# Mutating an antibody Fv against sulfur carrier protein ThiS

The target is sulfur carrier protein ThiS from Fusobacteriota: MAVTINGLIEKNVIGKTIEELINMKKLEKKSLIVEYNYNILKKENWDSTIIDDKDNIELLNFVGGG

The starting Fv, with VH and VL each numbered sequentially: VH: EVQLQQSGPELVKPGASVKMSCKASGYDFELHRIHWNKQSHGKSLEWIGYILPIIGRTGYNHKFKGKATLTVDKSSSTAYMDVRTLTSEDSAVYYCGRAEGPAIAYWGQGTTLTVSS VL: DVLMTQTPLSLPVSLGDQASISCRSSQTVLDLAGNNLLEWYLQKPGQSPKLLIYKASNRASGVPDRFSGSGSGTDFTLKISRVEAEDLGVYYCFQTLHSPYTFGGGTKLEIK

Predicted complex (target, then binder):
Amino acid sequence: MAVTINGLIEKNVIGKTIEELINMKKLEKKSLIVEYNYNILKKENWDSTIIDDKDNIELLNFVGGG
Amino acid sequence: EVQLQQSGPELVKPGASVKMSCKASGYDFELHRIHWNKQSHGKSLEWIGYILPIIGRTGYNHKFKGKATLTVDKSSSTAYMDVRTLTSEDSAVYYCGRAEGPAIAYWGQGTTLTVSS
Amino acid sequence: DVLMTQTPLSLPVSLGDQASISCRSSQTVLDLAGNNLLEWYLQKPGQSPKLLIYKASNRASGVPDRFSGSGSGTDFTLKISRVEAEDLGVYYCFQTLHSPYTFGGGTKLEIK
């Protein structure tokens, strides 16, 4: 059983929500974009999306240069 | 219904640039990558690159880096591809396509580019 | 770049035959999580490509169940159980694991 996050295998995340994953990694939410299985996952769905086997997750931090 | 409407055919001279468009409708434009592909007459497809409209992130085939530039206008739900320094080898049909997962699930009708002196 | 080799280049069939098209990649397209990032497209004459199969074996919405994909890693097959006239055209495989993403050279399915 394996999940890929930003190109790396992650263990012990199956069954957690995307929101829980973000909190575990202590990521800044304001500029965070999540690609869940190659589609953008809106913030309103972060707490209801459960990570499953073979999921691919990209946590994209868009830092505005102003 | 997801639709991608591409701009019309272009006949241009070598050395010029062309900017073609891909207007999307029927879905949330910002949330899906747009891929661009080239098909020379009678040949297979070549992947040019993608753009992710929500943040403007692009990924390019190295063969097209510096040759093609991908942009979006979020307010009009339109993706653009600018192809510069045209030669006869750029003559092709160019397709935009909307990603669904890793695949290109929806394709525009294609824009025919003819580069001729 | 990952080379995608399709065989045969041309596949003449009679309507109602089974057809089998091979795609072989020069590198594995199996990702670290166990997904085969391999798609199949059909391009009918004068038309844009249409997605048939994604992740090697999943039929896209609206694709008849006579189409099936199989394989893993570097060796993939598209099968059409009973060829119909609407199935004629050029079939392409496409990998999306390694940038640049690459297509196979195509297999033309045509009437004998």

All structures here are computer models, and every binding outcome is a prediction drawn from them, not a measurement.

## 1. VH L52Y and VL G34V

With VH L52Y and VL G34V, predicted binding weakens. Beforehand, VH L52 in CDR-H2 rests against target I40, and VL G34 in CDR-L1 grazes target K54. The variant cannot be placed reliably on the target, so its contacts are unknown. Either added bulk could be responsible, and the starting Fv remains the working design.

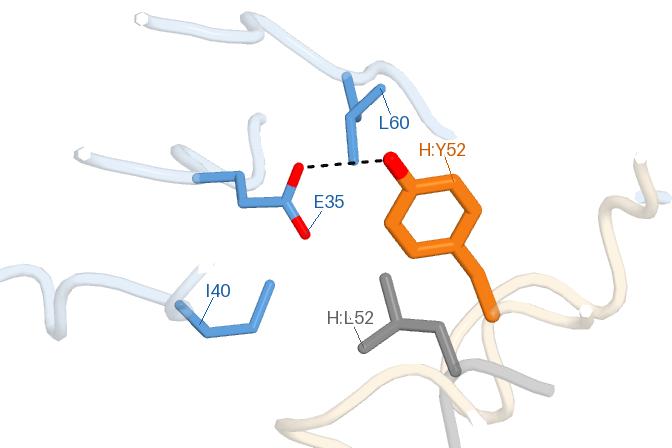
VH L52Y near target E35, I40 and L60, with the old side chain gray, the new one orange and target residues blue. The close-ups each come from a single predicted structure, whose polar contacts are dashed; the description keeps to bonds found in a majority of the models.

## 2. VH L52M and VH P102N

The variant with VH L52M and P102N is predicted to engage the target far more strongly than the working design. VH 52 trades target I40 for L60, a hydrophobic strand residue that flexible, unbranched methionine may reach more easily. In CDR-H3, asparagine lies against target Y38 just as proline does. The credit can't be divided, and both mutations carry forward.

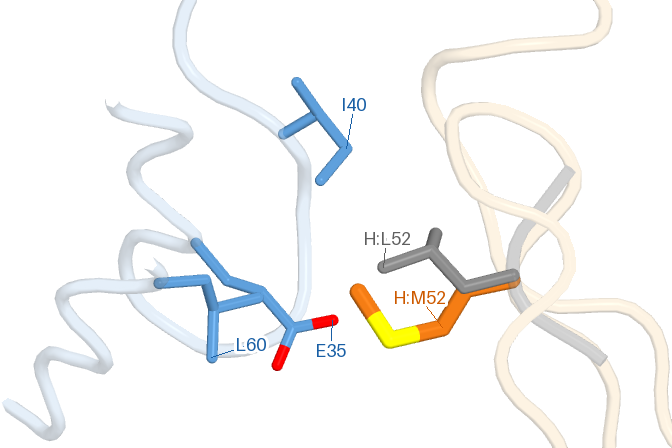
VH L52M with target E35, I40 and L60.

## 3. VL L37Y and VL T96R

Together, VL L37Y and T96R are a predicted improvement. Leucine at VL 37 in CDR-L1 only brushes target Y38, whereas tyrosine both packs against it and hydrogen-bonds to it. That seems the likelier source of the gain, since VL 96 in CDR-L3 makes no lasting contact either way. VH E100 loses its hydrogen bond to target N39. Both mutations join the working design.

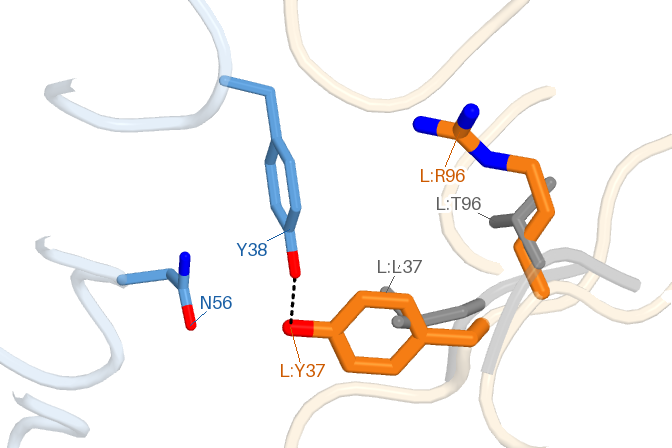
VL L37Y and T96R with target Y38 and N56.

## 4. VH I55L and VL D31Y

With VH I55L and VL D31Y, the Fv likely binds far less well than the working design. VH 55 keeps target F62 and adds L60, while VL 31 goes from skimming target T4 to packing against it. VL A33 shifts from target A2 to K54, and VH E100 regains its bond to target N39. These richer contacts don't explain the loss, and the pair is dropped.

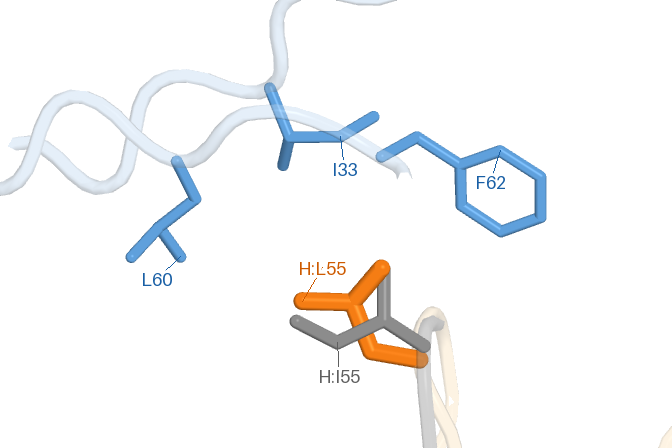
VH I55L with target I33, L60 and F62.

## 5. VH I34M and VL A33E

Computationally, the variant carrying VH I34M and VL A33E compares very unfavorably with the working design. VH 34 has no stable target contact before or after. Alanine at VL 33 touches target A2; glutamate also reaches V3, T4 and K54, and hydrogen-bonds to T4's backbone and side chain. Stripping water from its charge may cost more than those bonds repay, or methionine may disturb CDR-H1. Neither stays.

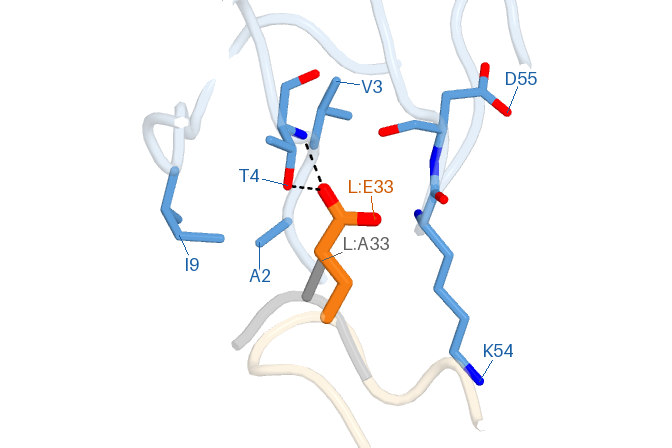
VL A33E with target A2, V3, T4, I9 and K54.

## 6. VL L32D and VL Y37I

Swapped into the working design, VL L32D and Y37I impair predicted binding. VL 32 still meets target I9, but now sets a charge against a hydrocarbon side chain. Isoleucine at VL 37 has neither ring nor hydroxyl, and gives up both the packing and the hydrogen bond with target Y38. Either could hurt, and both are discarded.

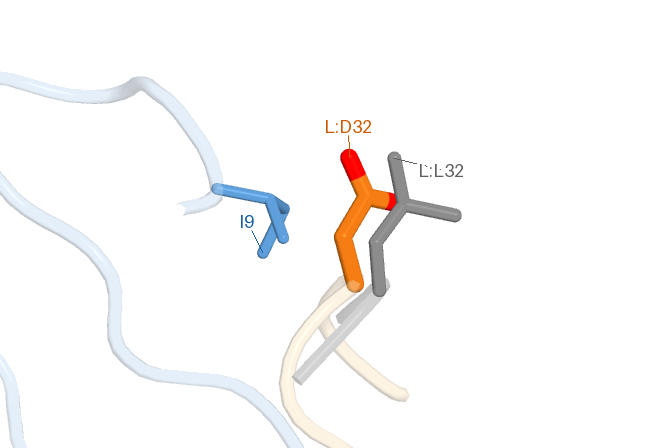
VL L32D with target I9.

## 7. VH I54V and VH N102G

For the VH I54V and N102G variant, predicted binding strength grows. Valine, one carbon smaller, keeps the hydrophobic contacts with target I33 and I40. Glycine gives up asparagine's packing on target Y38, only grazing it and N37, while VH E100 recovers its hydrogen bond to target N39. Smaller residues may let the loops settle more comfortably. This becomes the working design.

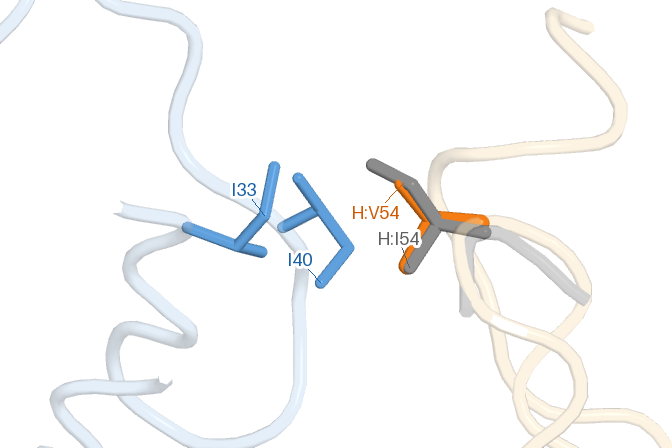
VH I54V with target I33 and I40.

## 8. VH G102N and VL A33E

The variant with VH G102N and VL A33E is expected to engage the target far more weakly than the working design. Asparagine restores packing on target Y38, and VH I55 picks up target L60, but VH E100 loses its bond to target N39. Glutamate again spreads from target A2 to V3, T4 and K54, hydrogen-bonding to T4. Either mutation could be the problem, and neither is kept.

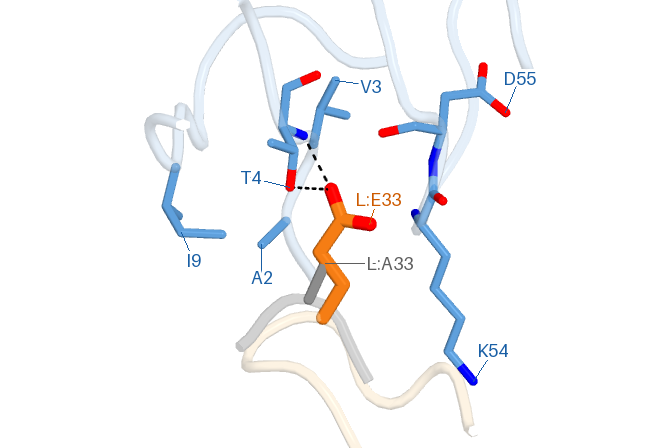
VL A33E with target A2, V3, T4, I9 and K54.

## 9. VH V54I and VL A33E

VH V54I with VL A33E is a predicted step backward. Isoleucine touches the same target I33 and I40 as valine. Glutamate extends beyond target A2 to V3, T4, I9 and K54, hydrogen-bonding to T4 and the backbones of V3 and T4. A charge among mostly nonpolar neighbors may be costly, though VH 54 could also contribute. The working design stands.

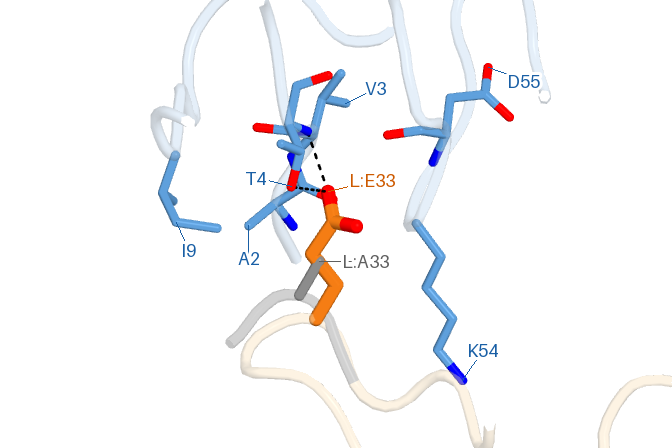
VL A33E with target A2, V3, T4, I9 and K54.

## 10. VH I104G and VL A33E

With VH I104G and VL A33E, the Fv likely falls far below the working design. No dependable complex emerges, so the new contacts can't be read. VH I104 has no regular contact with the target, but may brace CDR-H3 in a way glycine cannot. With glutamate also present, that remains a guess. Both are set aside.

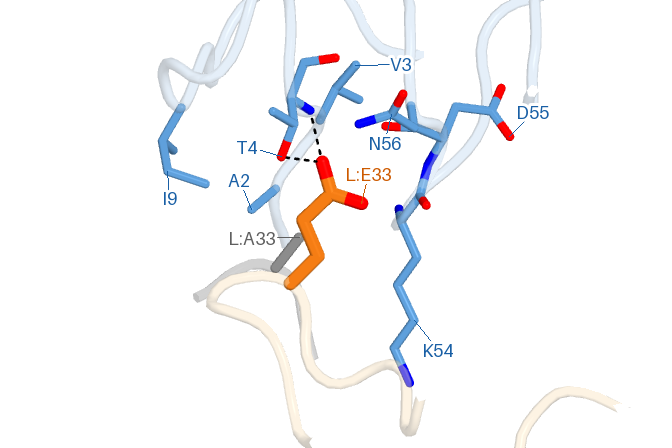
VL A33E near target A2, V3, T4, I9 and K54.

## 11. VH A105I and VL A33E

In the model, the Fv carrying VH A105I and VL A33E binds much less favorably than the working design. VH 105 in CDR-H3 makes no persistent target contact with either side chain. Glutamate again adds target V3, T4 and K54 to A2, with hydrogen bonds to T4. Its recurrence in losing variants casts suspicion on it, although it never appears alone. The pair is dropped.

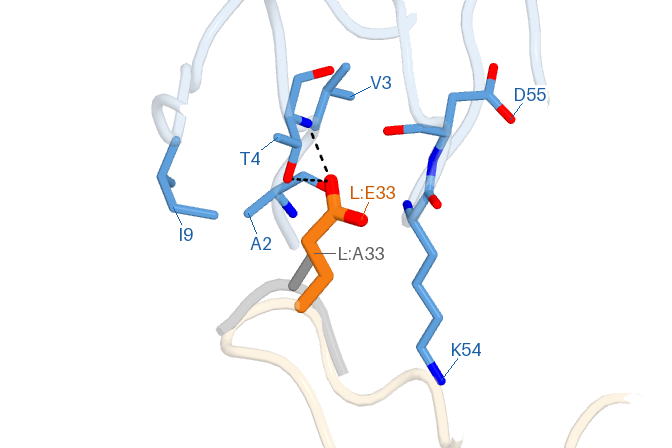
VL A33E with target A2, V3, T4, I9 and K54.

## 12. VH G102N and VL V29L

Introducing VH G102N and VL V29L sharply impairs predicted binding. Asparagine packs on target Y38, which glycine only skims, but VH E100 loses target N39 and VL A33 loses target A2. VL 29 holds no target contact itself, though leucine might reshape CDR-L1. A second loss involving G102N suggests that glycine suits VH 102 better. The working design is unchanged.

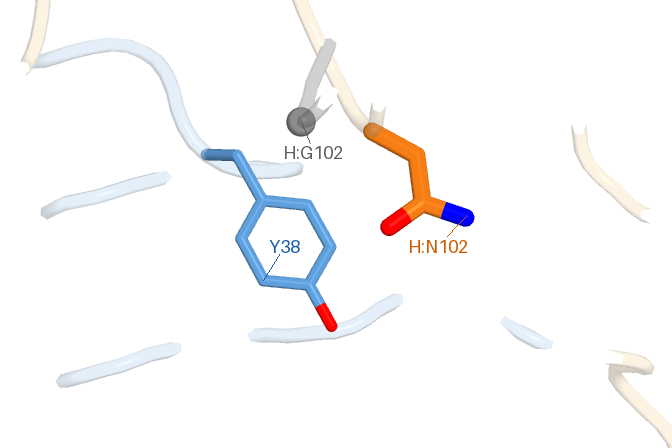
VH G102N with target Y38.

## 13. VH D28E and VH G101Y

With VH D28E and G101Y, predicted binding strength holds about level. The longer acid at VH 28 in CDR-H1 preserves the salt bridge to target K42. Tyrosine at VH 101 keeps the backbone hydrogen bond to target N39 and adds packing there, while VH E100 loses its bond to that residue. The changes may offset each other, and neither is adopted.

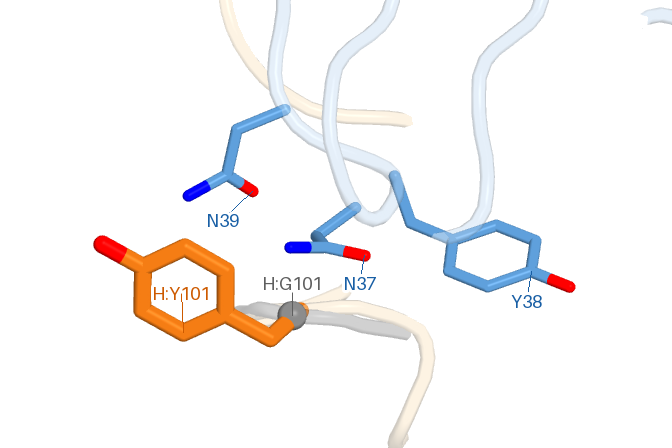
VH G101Y with target N37, Y38 and N39.

## 14. VL A33L and VL G34M

The VL A33L and G34M variant is predicted to hold the target less strongly than the working design. Leucine touches target V3, T4, I9 and K54 as well as A2, while methionine, like glycine, hardly meets target K54. Neither is charged, so bulk or lost glycine flexibility may be troubling CDR-L1. Both are rejected.

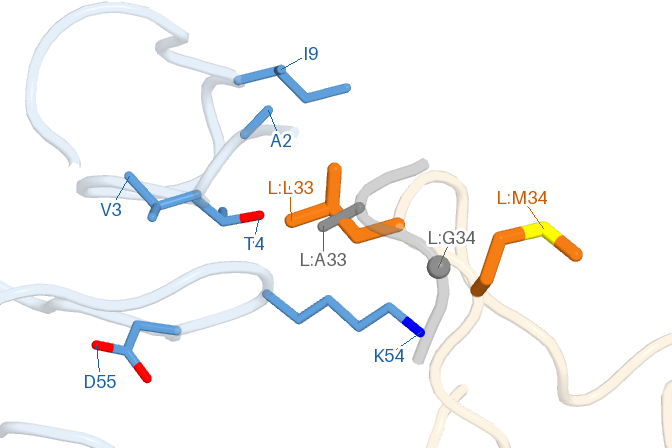
VL A33L and G34M with target A2, V3, T4, I9 and K54.

## 15. VH V54L and VL A33M

VH V54L with VL A33M is a large predicted step backward. Leucine retains target I33 and I40, and methionine adds target V3, I9 and K54 to A2. The contacts alone don't account for the drop, but both positions may simply prefer smaller side chains. The working design stays.

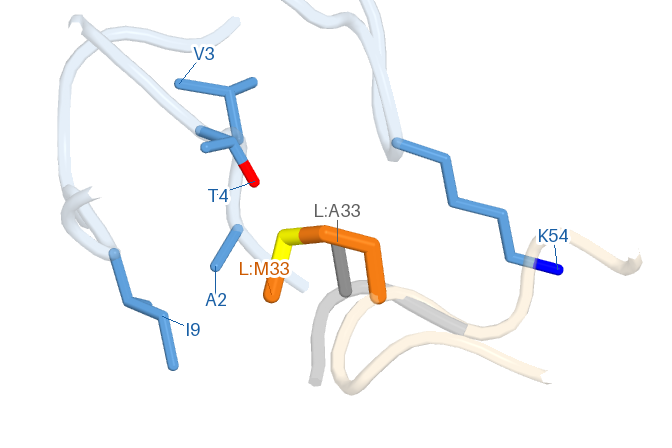
VL A33M with target A2, V3, T4, I9 and K54.

## 16. VH E30S and VL Y37D

With VH E30S and VL Y37D, the Fv likely ranks below the working design. VH 30 only brushes target I40 either way. Short aspartate at VL 37 scarcely reaches target Y38, forfeiting tyrosine's packing and hydrogen bond, a plausible cause of the loss. VH G101's backbone bond to target N39 and VL A33's contact with target A2 also disappear. Neither mutation is kept.

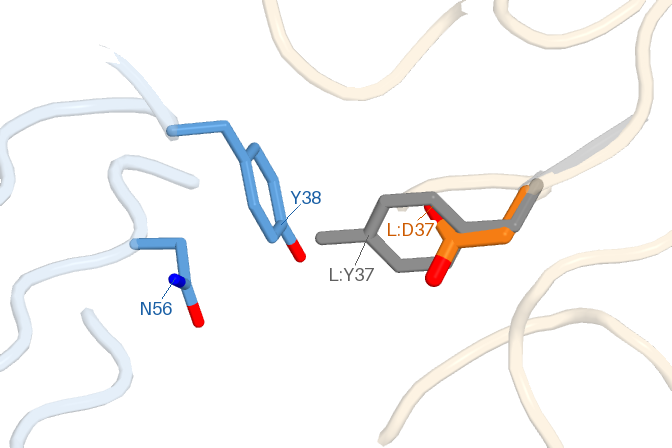
VL Y37D with target Y38 and N56.

## The final design

Variant 7 is the best overall, and is predicted to bind far better than the starting Fv, with a confidently modeled interface. It carries VH L52M, I54V and P102G, plus VL L37Y and T96R.

Its sequence is: VH: EVQLQQSGPELVKPGASVKMSCKASGYDFELHRIHWNKQSHGKSLEWIGYIMPVIGRTGYNHKFKGKATLTVDKSSSTAYMDVRTLTSEDSAVYYCGRAEGGAIAYWGQGTTLTVSS VL: DVLMTQTPLSLPVSLGDQASISCRSSQTVLDLAGNNYLEWYLQKPGQSPKLLIYKASNRASGVPDRFSGSGSGTDFTLKISRVEAEDLGVYYCFQRLHSPYTFGGGTKLEIK

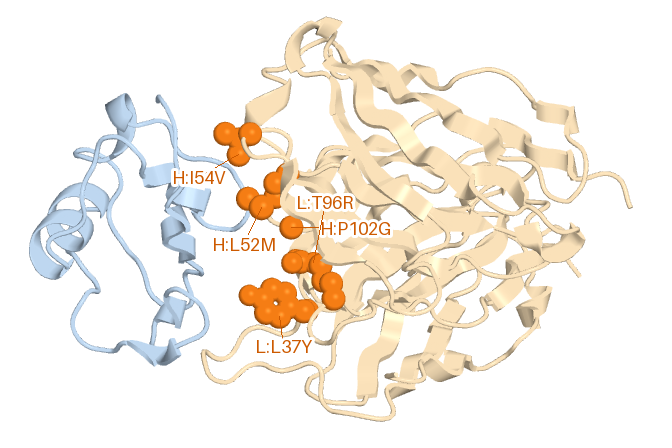
The final complex, with the target pale blue, the binder pale orange and side chains that differ from the start as orange spheres.

## What ThiS wants from a binder

The predictions favor modestly sized hydrophobic residues in CDR-H2: VH M52 against target L60, VH V54 against target I33 and I40, and VH I55 against target F62. Nearby, VH L31 packs on target I40 and K42 and forms a backbone hydrogen bond with I40.

The modeled polar anchors are an acid at VH 28 for target K42, VH R33 for target E35, and hydrogen bonds to target N39 from VH H32, VH E100 and the VH G101 backbone. Glycine appears preferable at VH 102.

In CDR-L1, the models favor tyrosine at VL 37 to pack against and hydrogen-bond with target Y38, leucine at VL 32 for target I9, and small alanine at VL 33 beside target A2. VL N35 hydrogen-bonds to the backbone of target K54.

Since every variant pairs two mutations, individual effects remain inferences. Still, the predictions argue against enlarging VL 33, VL 34 or VH 54, putting a charge at VL 32, or removing the tyrosine at VL 37. Extra contacts often accompany weaker predicted binding here, so a larger footprint is a poor guide.